A binder for this site has to handle mixed chemistry. On the target, an addiction module antitoxin from Hyphomicrobiales, aromatic and aliphatic side chains lie among charged and polar ones, spread over helices and loops. Covering the greasy parts without stranding a charge or a hydrogen-bonding group is the problem, taken on here with a nanobody (VHH). All structures and binding outcomes below were computed, and none came from an assay.

Target sequence: MTIETTKWDASEFLDSEEAIFAYIEAAFEDGDPAIITHALGNVARARGMTSIAKDAGVTREALYKALSDKGDPKLSTLLGVMKALGLRLTAEAAPKDNYAEARLAG

Starting nanobody: EVQLVESGGGLVQPGGSLTLSCAASGFTFNAYDMAWYRQAPGKKRELVAGILPPGLTVYADSVKGRFTISRDNAKNSVYLQMNSLRAEDTAVYYCAAQTGPEDSPDPIEYWGQGTLVTVSS

Structure prediction before any mutation:
């Protein structure tokens, strides 16, 4: 009897739109580009790398390199990936909650 | 030479607690997805808990509220705090890691050798 290897894939954790959305939000809140590309890579594999690449207008190879831990995607690639995932990139004003001044309630 | 070494298993009474540890070496820890799986005799290996960078945690329904996964990047370690243990928690517990891709489209997965947890009255 040979040793069986069970394949494990982060996509098993990302089995709903709500889970995927929360995961991507957490990555963007972290703000580290490497964490963001890592998270988008997990989601793209869960949804289908070939389909996401097509919608983003890049080859599959270009996509997995852009969404690797060492990737630095062009803005157009990032926007294409976000659109393929049903997401829109927007800017939110942060100064109300990120002020260093005495906005603290306690 | 990636290695995952689990520890902390043992015999415990129902209602008791155990903490499992998984020490990782041979890779840069902060970019890896980490998880705990378990396998009881005659059953399929099942997910217990996972922790994905930057810190998203997931749990199997059967352990929610009783188990807590955490990671310590300074020590390259993942922990599973198991409380309110029951006989059905008896299994070999495995630490697992999944790299992000670097030079290939597919992530590479790694498994520890496992640590036995026995919950017996």
């Amino acid at each position: 009897m040979t040793i069986e290897t069970t394949k494990w894939d982060a996509s098993e954790f990302l089995d709903s739109e709500e889970a995927i959305f929360a995961y991507i939000e957490a990555a963007f809140e972290d703000g580290d580009p490497a964490i963001i590309t890592h998270a988008l890579g997990n989601v793209a594999r869960a949804r289908g790398m070939t389909s996401i690449a097509k919608d983003a207008g890049v080859t599959r190879e270009a996509l997995y390199k852009a969404l690797s831990d060492k990737g630095d995607p062009k803005l157009s690639t990032l926007l294409g990936v976000m659109k393929a995932l049903g997401l829109r990139l927007t800017a939110e004003a942060a100064p109300k909650d990120n002020y260093a001044e005495a906005r603290l309630a306690g | 030479e990636v290695q995952l070494v689990e520890s902390g298993g043992g015999l415990v009474q129902p209602g008791g607690s155990l903490t499992l540890s998984c020490a990782a070496s041979g890779f840069t820890f902060n970019a890896y997805d980490m998880a705990w799986y378990r396998q009881a005799p005659g059953k399929k290996r099942e997910l217990v808990a996972g922790i994905l960078p930057p810190g998203l945690t997931v749990y199997a329904d059967s352990v929610k509220g009783r188990f807590t996964i955490s990671r310590d990047n300074a020590k390259n370690s993942v922990y599973l705090q198991m409380n309110s243990l029951r006989a059905e928690d008896t299994a070999v517990y495995y630490c697992a890691a999944q790299t992000g891709p670097e030079d290939s489209p597919d992530p590479i997965e790694y498994w520890g050798q496992g640590t036995l947890v026995t919950v017996s009255s």

Numbering runs sequentially along each chain rather than following an antibody scheme.

## Trial 1: positions 33, 54 and 109

The starting nanobody received D to N at position 33, P to L at position 54 and E to D at position 109. In CDR1, D33 had lain against target W8 and A10 and hydrogen-bonded to H38 and N42. In CDR2, P54 had nestled among target A26, A27, D30 and I35, while E109 in CDR3 had met target K7 and bonded to the W8 backbone.

The variant scored far below the start and was dropped. It could not be placed reliably on the target, so neither its contacts nor the responsible edit could be identified.

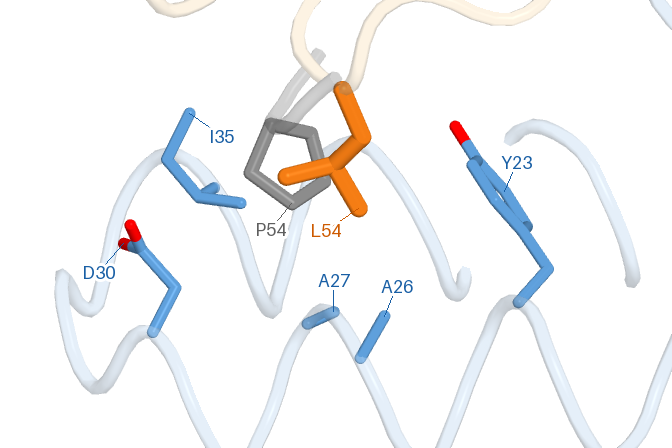
P to L at position 54 near target A26, A27, D30 and I35, with the old side chain gray, the new one orange and target residues blue. Here and below, any dashes link polar atoms that lie close in one sampled model; the discussion ignores those that don't recur across predictions.

## Trial 2: positions 56 and 105

L to V at position 56 in CDR2 came with P to Q at position 105 in CDR3. The old residues had rested on target Y23 and Y64, respectively.

The pair was predicted to be tolerated, with no gain, and the start remained the best design so far. Both replacements kept their tyrosine partners, suggesting some latitude here, although binder A31 and P53 lost interactions with target H38.

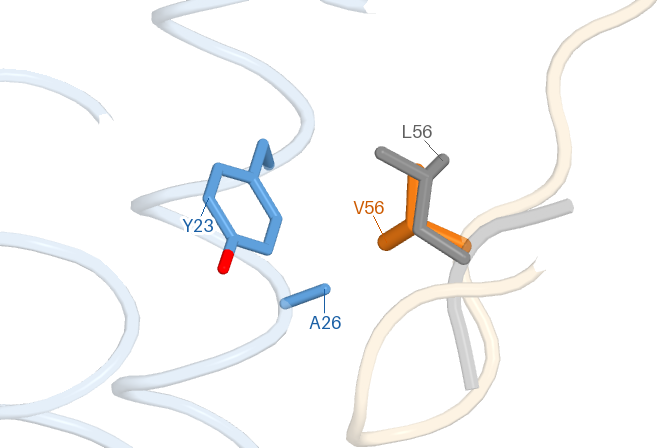
L to V at position 56, with target Y23 and A26.

## Trial 3: positions 50, 58 and 104

This trial combined G to D at position 50, V to Y at position 58 and S to R at position 104. In CDR2, G50 had grazed target F13 and V58 had sat firmly against it. S104 in CDR3 had just reached target Y64.

Predicted to be severely damaging, the set was discarded. No dependable binding arrangement emerged. Charge or extra bulk beside target F13 may have been to blame, but the edits were not separated.

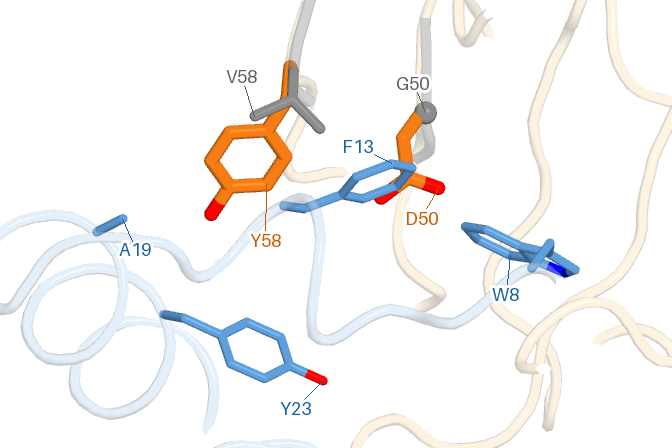
V to Y at position 58 and G to D at position 50, laid onto the earlier design's pose beside target W8, F13, A19 and Y23.

## Trial 4: position 100

The single edit was G to W at position 100 in CDR3, where glycine had only brushed target H38 and D69.

It scored above the start and became the best design so far. W100 lay against target R45, and its backbone hydrogen-bonded to that of target D69. An indole is a good partner for arginine, which plausibly helped anchor the loop. The framework also gained contacts with target T5, T6 and W8, while binder Q98 lost its hold on target W8 and A10.

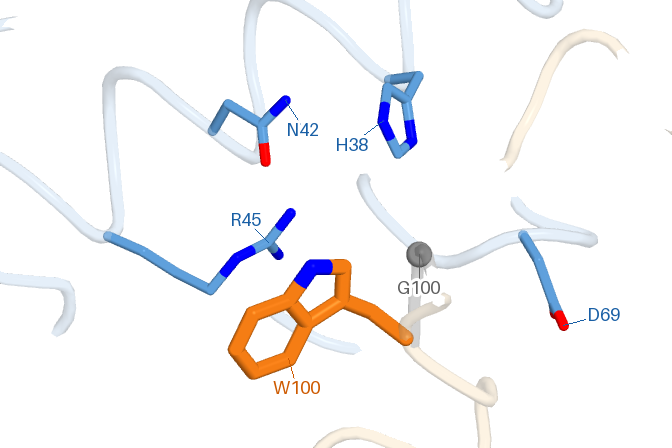
G to W at position 100, with target H38, N42, R45 and D69.

## Trial 5: position 99

Next door in CDR3 came T to R at position 99. The threonine had leaned on target D69.

The edit was predicted to be strongly damaging, so T99 stayed. Arginine formed no salt bridge and only skimmed target D69 and H38, and the backbone bond from binder P53 to target Y23 disappeared. The long side chain probably fitted poorly despite the opposite charge nearby.

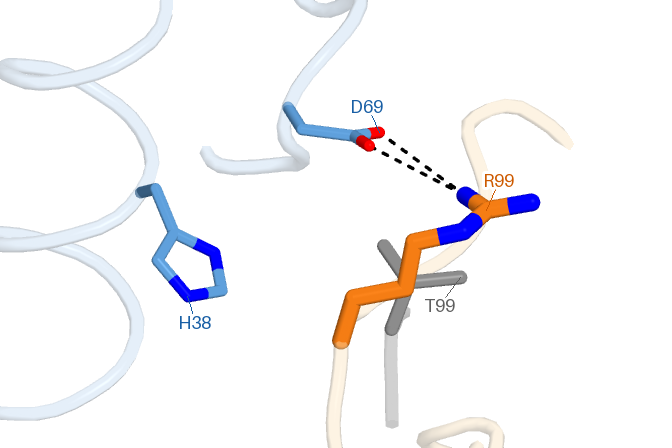
T to R at position 99, with target H38 and D69.

## Trial 6: positions 102 and 105

CDR3 received E to D at position 102 and P to E at position 105. E102 had made glancing contact with target Y64, K65, S68, D69 and K70, and P105 had rested on target Y64.

The variant scored about level with the best design so far and was not kept. D102 remained loosely engaged, while E105 retained target Y64 and added a salt bridge to R60. Either that ion pair barely repaid the cost of shedding water, or the other edit offset it.

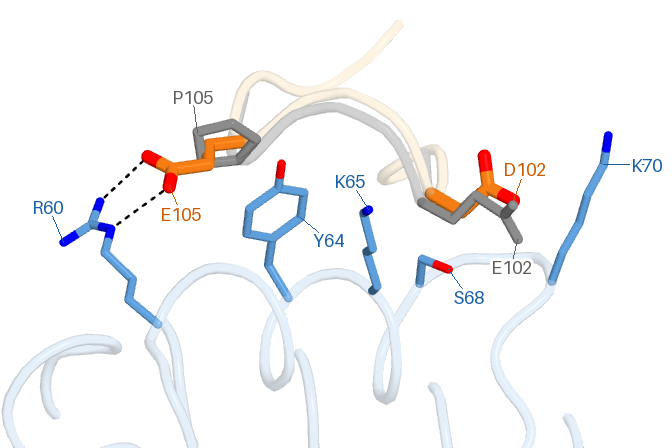
E to D at position 102 and P to E at position 105, with target R60, Y64, K65, S68 and K70.

## Trial 7: positions 34, 105 and 109

P to E at position 105 returned, alongside M to A at position 34 and E to T at position 109. P105 had contacted target Y64, M34 in CDR1 had grazed target W8, and E109 by now had no consistent partner.

Together they were predicted to be advantageous, and all three were carried forward. E105 again paired with target R60 and lay against Y64, while the other two positions stayed marginal. Binder F29, A31 and Q98 picked up target D69, H38 and W8, respectively, hinting that the loops had resettled. The salt bridge could not take sole credit, having also appeared in trial 6 without a gain.

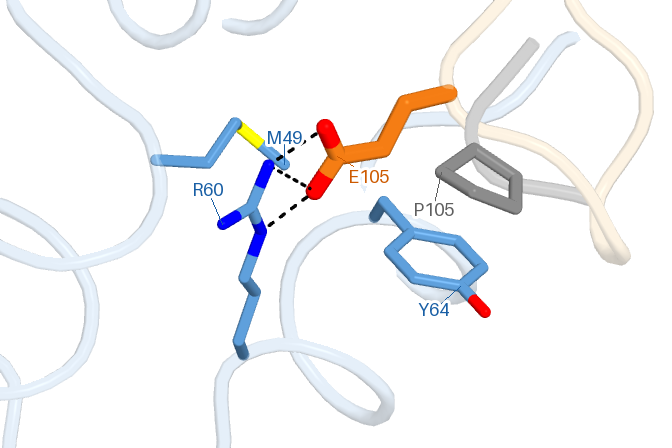
P to E at position 105, with target M49, R60 and Y64.

## Trial 8: positions 56 and 98

L to M at position 56 was paired with Q to S at position 98. L56 had covered target L14 and Y23, and Q98 in CDR3 had touched target W8.

This variant scored above the best design so far and replaced it. M56 kept the same partners, and S98 added a hydrogen bond to the target W8 backbone. The backbones of binder D33 and A34 also gained bonds to that tryptophan. Perhaps the smaller serine let it settle closer to CDR1, though neither edit was tested alone.

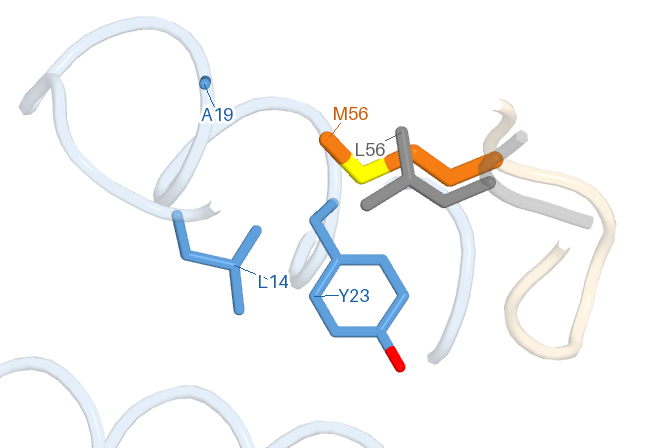
L to M at position 56, with target L14, A19 and Y23.

## Trial 9: position 110

Y to L at position 110 changed a residue at the end of CDR3 that had no lasting contact with the target.

The result scored far below the best design so far and was rejected. Leucine found no stable partner either, yet binder F29, A31 and A34 lost interactions with target D69, H38 and W8. Direct contacts did not explain this, but the tyrosine may have supported the nanobody's own loops.

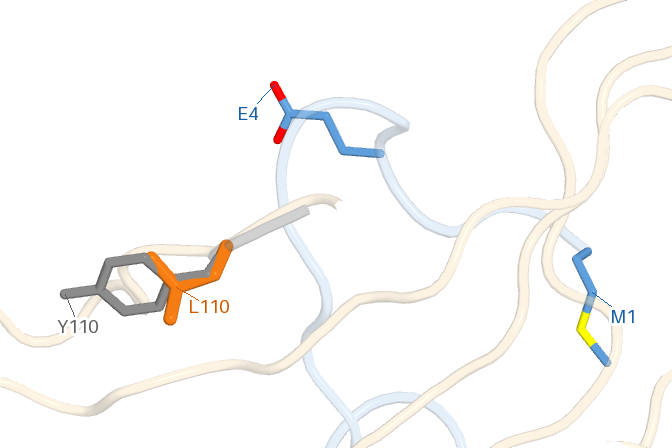
Y to L at position 110, with target M1 and E4.

## Trial 10: positions 50 and 104

Here G to D at position 50 accompanied S to P at position 104. The old residues had lightly touched target W8 and Y64, respectively.

The combination was predicted to be highly damaging and was set aside. D50 did contact and hydrogen-bond to target W8, but binder D33 lost its backbone bond there, and other CDR1 contacts fell away. P104 stayed peripheral. Burying a carboxylate among aromatic rings could explain both this result and trial 3, although proline might also have distorted CDR3.

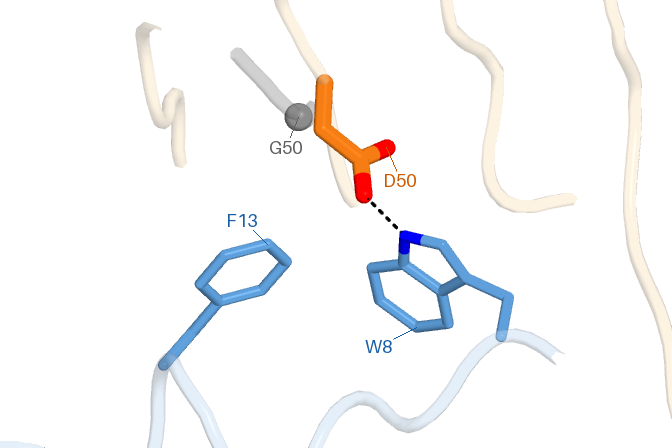
G to D at position 50, with target W8 and F13.

## Trial 11: position 102

E to W at position 102 replaced a CDR3 glutamate that now lay along target K65.

It scored below the best design so far, and E102 was retained. Tryptophan still met target K65, but binder P107 lost contact with target D9. An acid probably suited the neighborhood of target K65 and K70 better, consistent with aspartate being tolerated in trial 6.

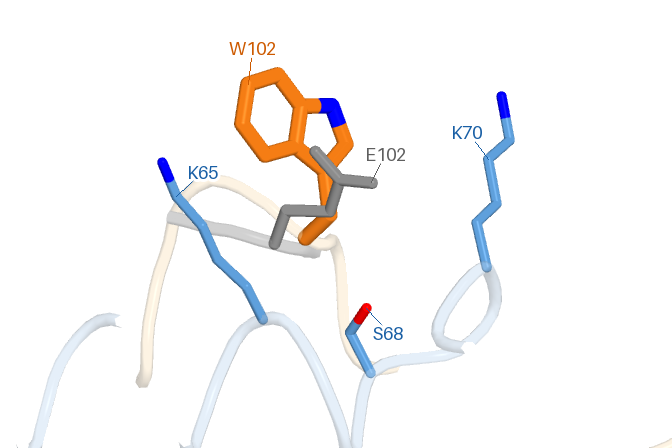
E to W at position 102, with target K65, S68 and K70.

## Trial 12: position 100

W to G at position 100 restored the starting residue. W100 had been lying against target D9 and R45, with its backbone bonded to D69.

The reversal was predicted to be very damaging, so tryptophan stayed. Glycine kept a backbone bond to target D69 but gave up the packing, and bonds from CDR1 to target W8 and from CDR2 to target Y23 vanished. Together with trial 4, this suggested that the indole steadied the interface well beyond its own neighbors.

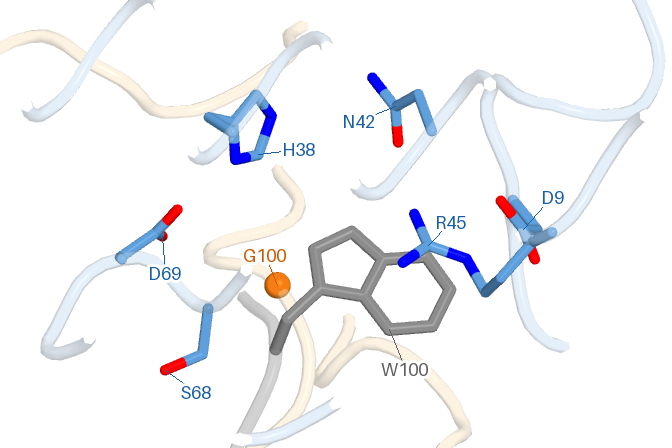
W to G at position 100, with target D9, R45 and D69.

## Trial 13: position 52

In CDR2, L to E at position 52 altered a side chain that had sat against target A10 and Y23.

The variant scored far below the best design so far and was abandoned. The modelled complex was too uncertain to read contacts from. A likely reason was that a charge had replaced leucine on a largely nonpolar patch.

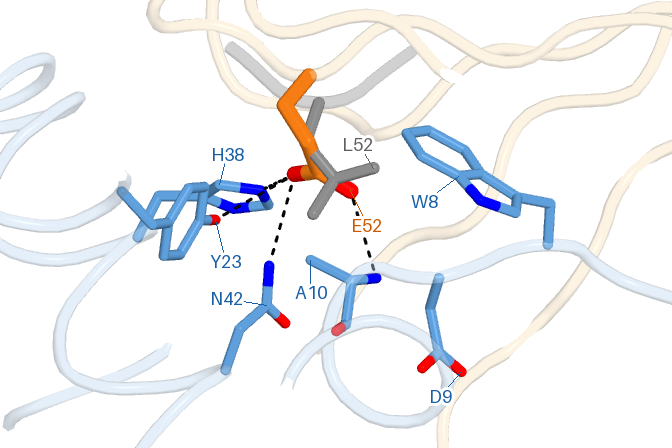
L to E at position 52, with target W8, D9, A10, Y23 and H38.

## Trial 14: positions 33 and 108

D to I at position 33 came with I to Q at position 108. D33 had contacted target A10 and hydrogen-bonded to H38, N42 and, through its backbone, W8. I108 in CDR3 had no regular target partner.

Severe damage was predicted, with no trustworthy placement on the target, and neither edit was kept. Isoleucine's side chain cannot hydrogen-bond, making position 33 the natural suspect, though an indirect effect from position 108 remained possible.

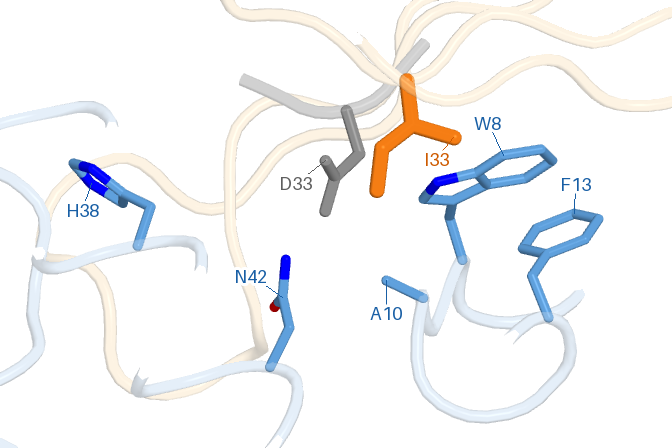
D to I at position 33, with target W8, A10, H38 and N42.

## Trial 15: position 110

The edit was Y to R at position 110, where the CDR3 tyrosine had made no persistent target contact.

This scored far below the best design so far, and Y110 remained. Arginine did not engage the target steadily, and CDR1 lost interactions with target D69, H38 and W8. Similar losses with leucine and arginine strengthened the inference that tyrosine had a structural role.

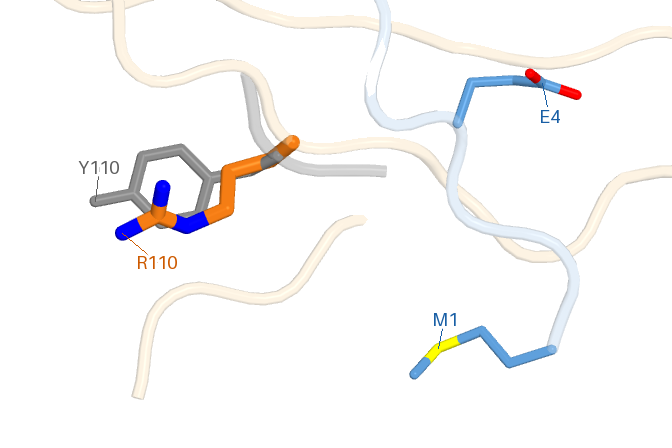
Y to R at position 110, with target M1 and E4.

## Trial 16: positions 33, 50 and 53

D to N at position 33 was combined with G to Q at position 50 and P to Y at position 53. D33 had bonded to target W8, H38 and N42, and G50 had skimmed target W8. P53 in CDR2 had rested on target H38, with a backbone bond to Y23.

The trio was predicted to be heavily damaging and was not adopted. Its position on the target was unresolved. Altered hydrogen bonding at position 33 and crowding in CDR2 were both plausible causes.

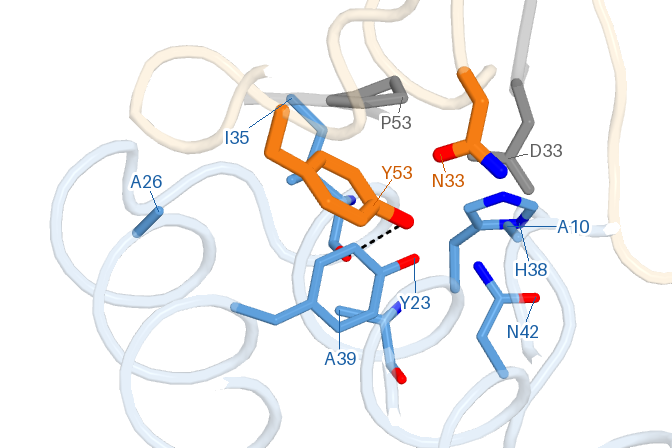
P to Y at position 53 and D to N at position 33, with target A10, Y23, I35, H38 and N42.

## Trial 17: position 98

S to W at position 98 exchanged the CDR3 serine that had touched target W8 and bonded to its backbone.

The variant scored below the best design so far, so serine stayed. W98 contacted target W8 without that hydrogen bond. Binder D33 and A34 lost their backbone bonds to the same residue, although the D33 side chain gained one. As those backbone bonds had also been absent with glutamine, a small side chain seemed the better fit.

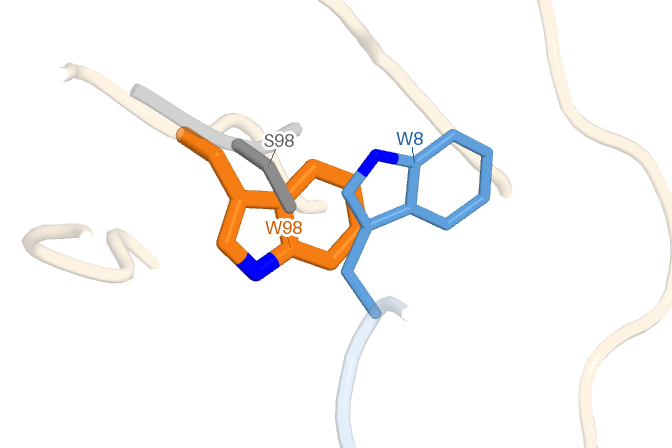
S to W at position 98, with target W8.

## The final design and what the target wants

The overall best was the design from trial 8, which scored far above the start and had a confidently predicted interface. It carried M to A at position 34, L to M at position 56, Q to S at position 98, G to W at position 100, P to E at position 105 and E to T at position 109.

Final nanobody: EVQLVESGGGLVQPGGSLTLSCAASGFTFNAYDAAWYRQAPGKKRELVAGILPPGMTVYADSVKGRFTISRDNAKNSVYLQMNSLRAEDTAVYYCAASTWPEDSEDPITYWGQGTLVTVSS

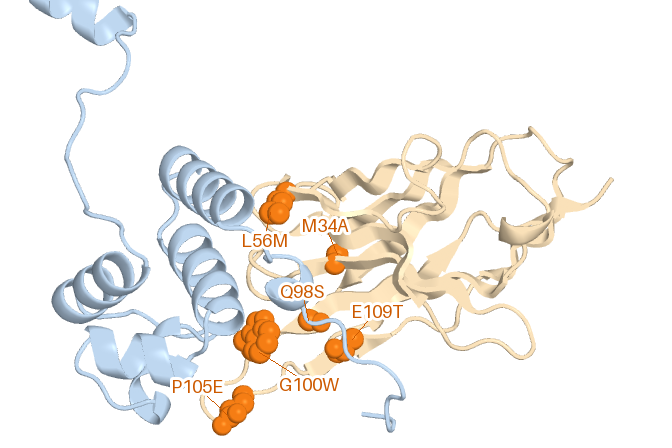
The whole final complex, with the target pale blue, the binder pale orange and side chains that differ from the start as orange spheres.

The predictions favored a close fit around target W8. Binder A35, Y37 and L47 lined it, the backbones of binder D33 and A34 bonded to it, and the small polar S98 and T109 bonded to its backbone. Aspartate at position 33 also engaged target H38 and N42, and every variant lacking it fared badly, though always with other edits present.

In CDR2, they favored nonpolar residues (L52, P53, P54, M56 and V58) over the surface around target A10, F13, Y23 and I35, with glycine left at position 50. In CDR3, tryptophan at position 100 against target R45 was the best-supported gain. Acids at positions 102 and 105 complemented target K65 and R60, although the benefit of E105 was never isolated.

The predictions argued against charge at position 52 and probably 50, arginine at position 99, and tryptophan at positions 98 or 102. They also favored keeping binder Y110, which mattered greatly despite having no steady partner on the target.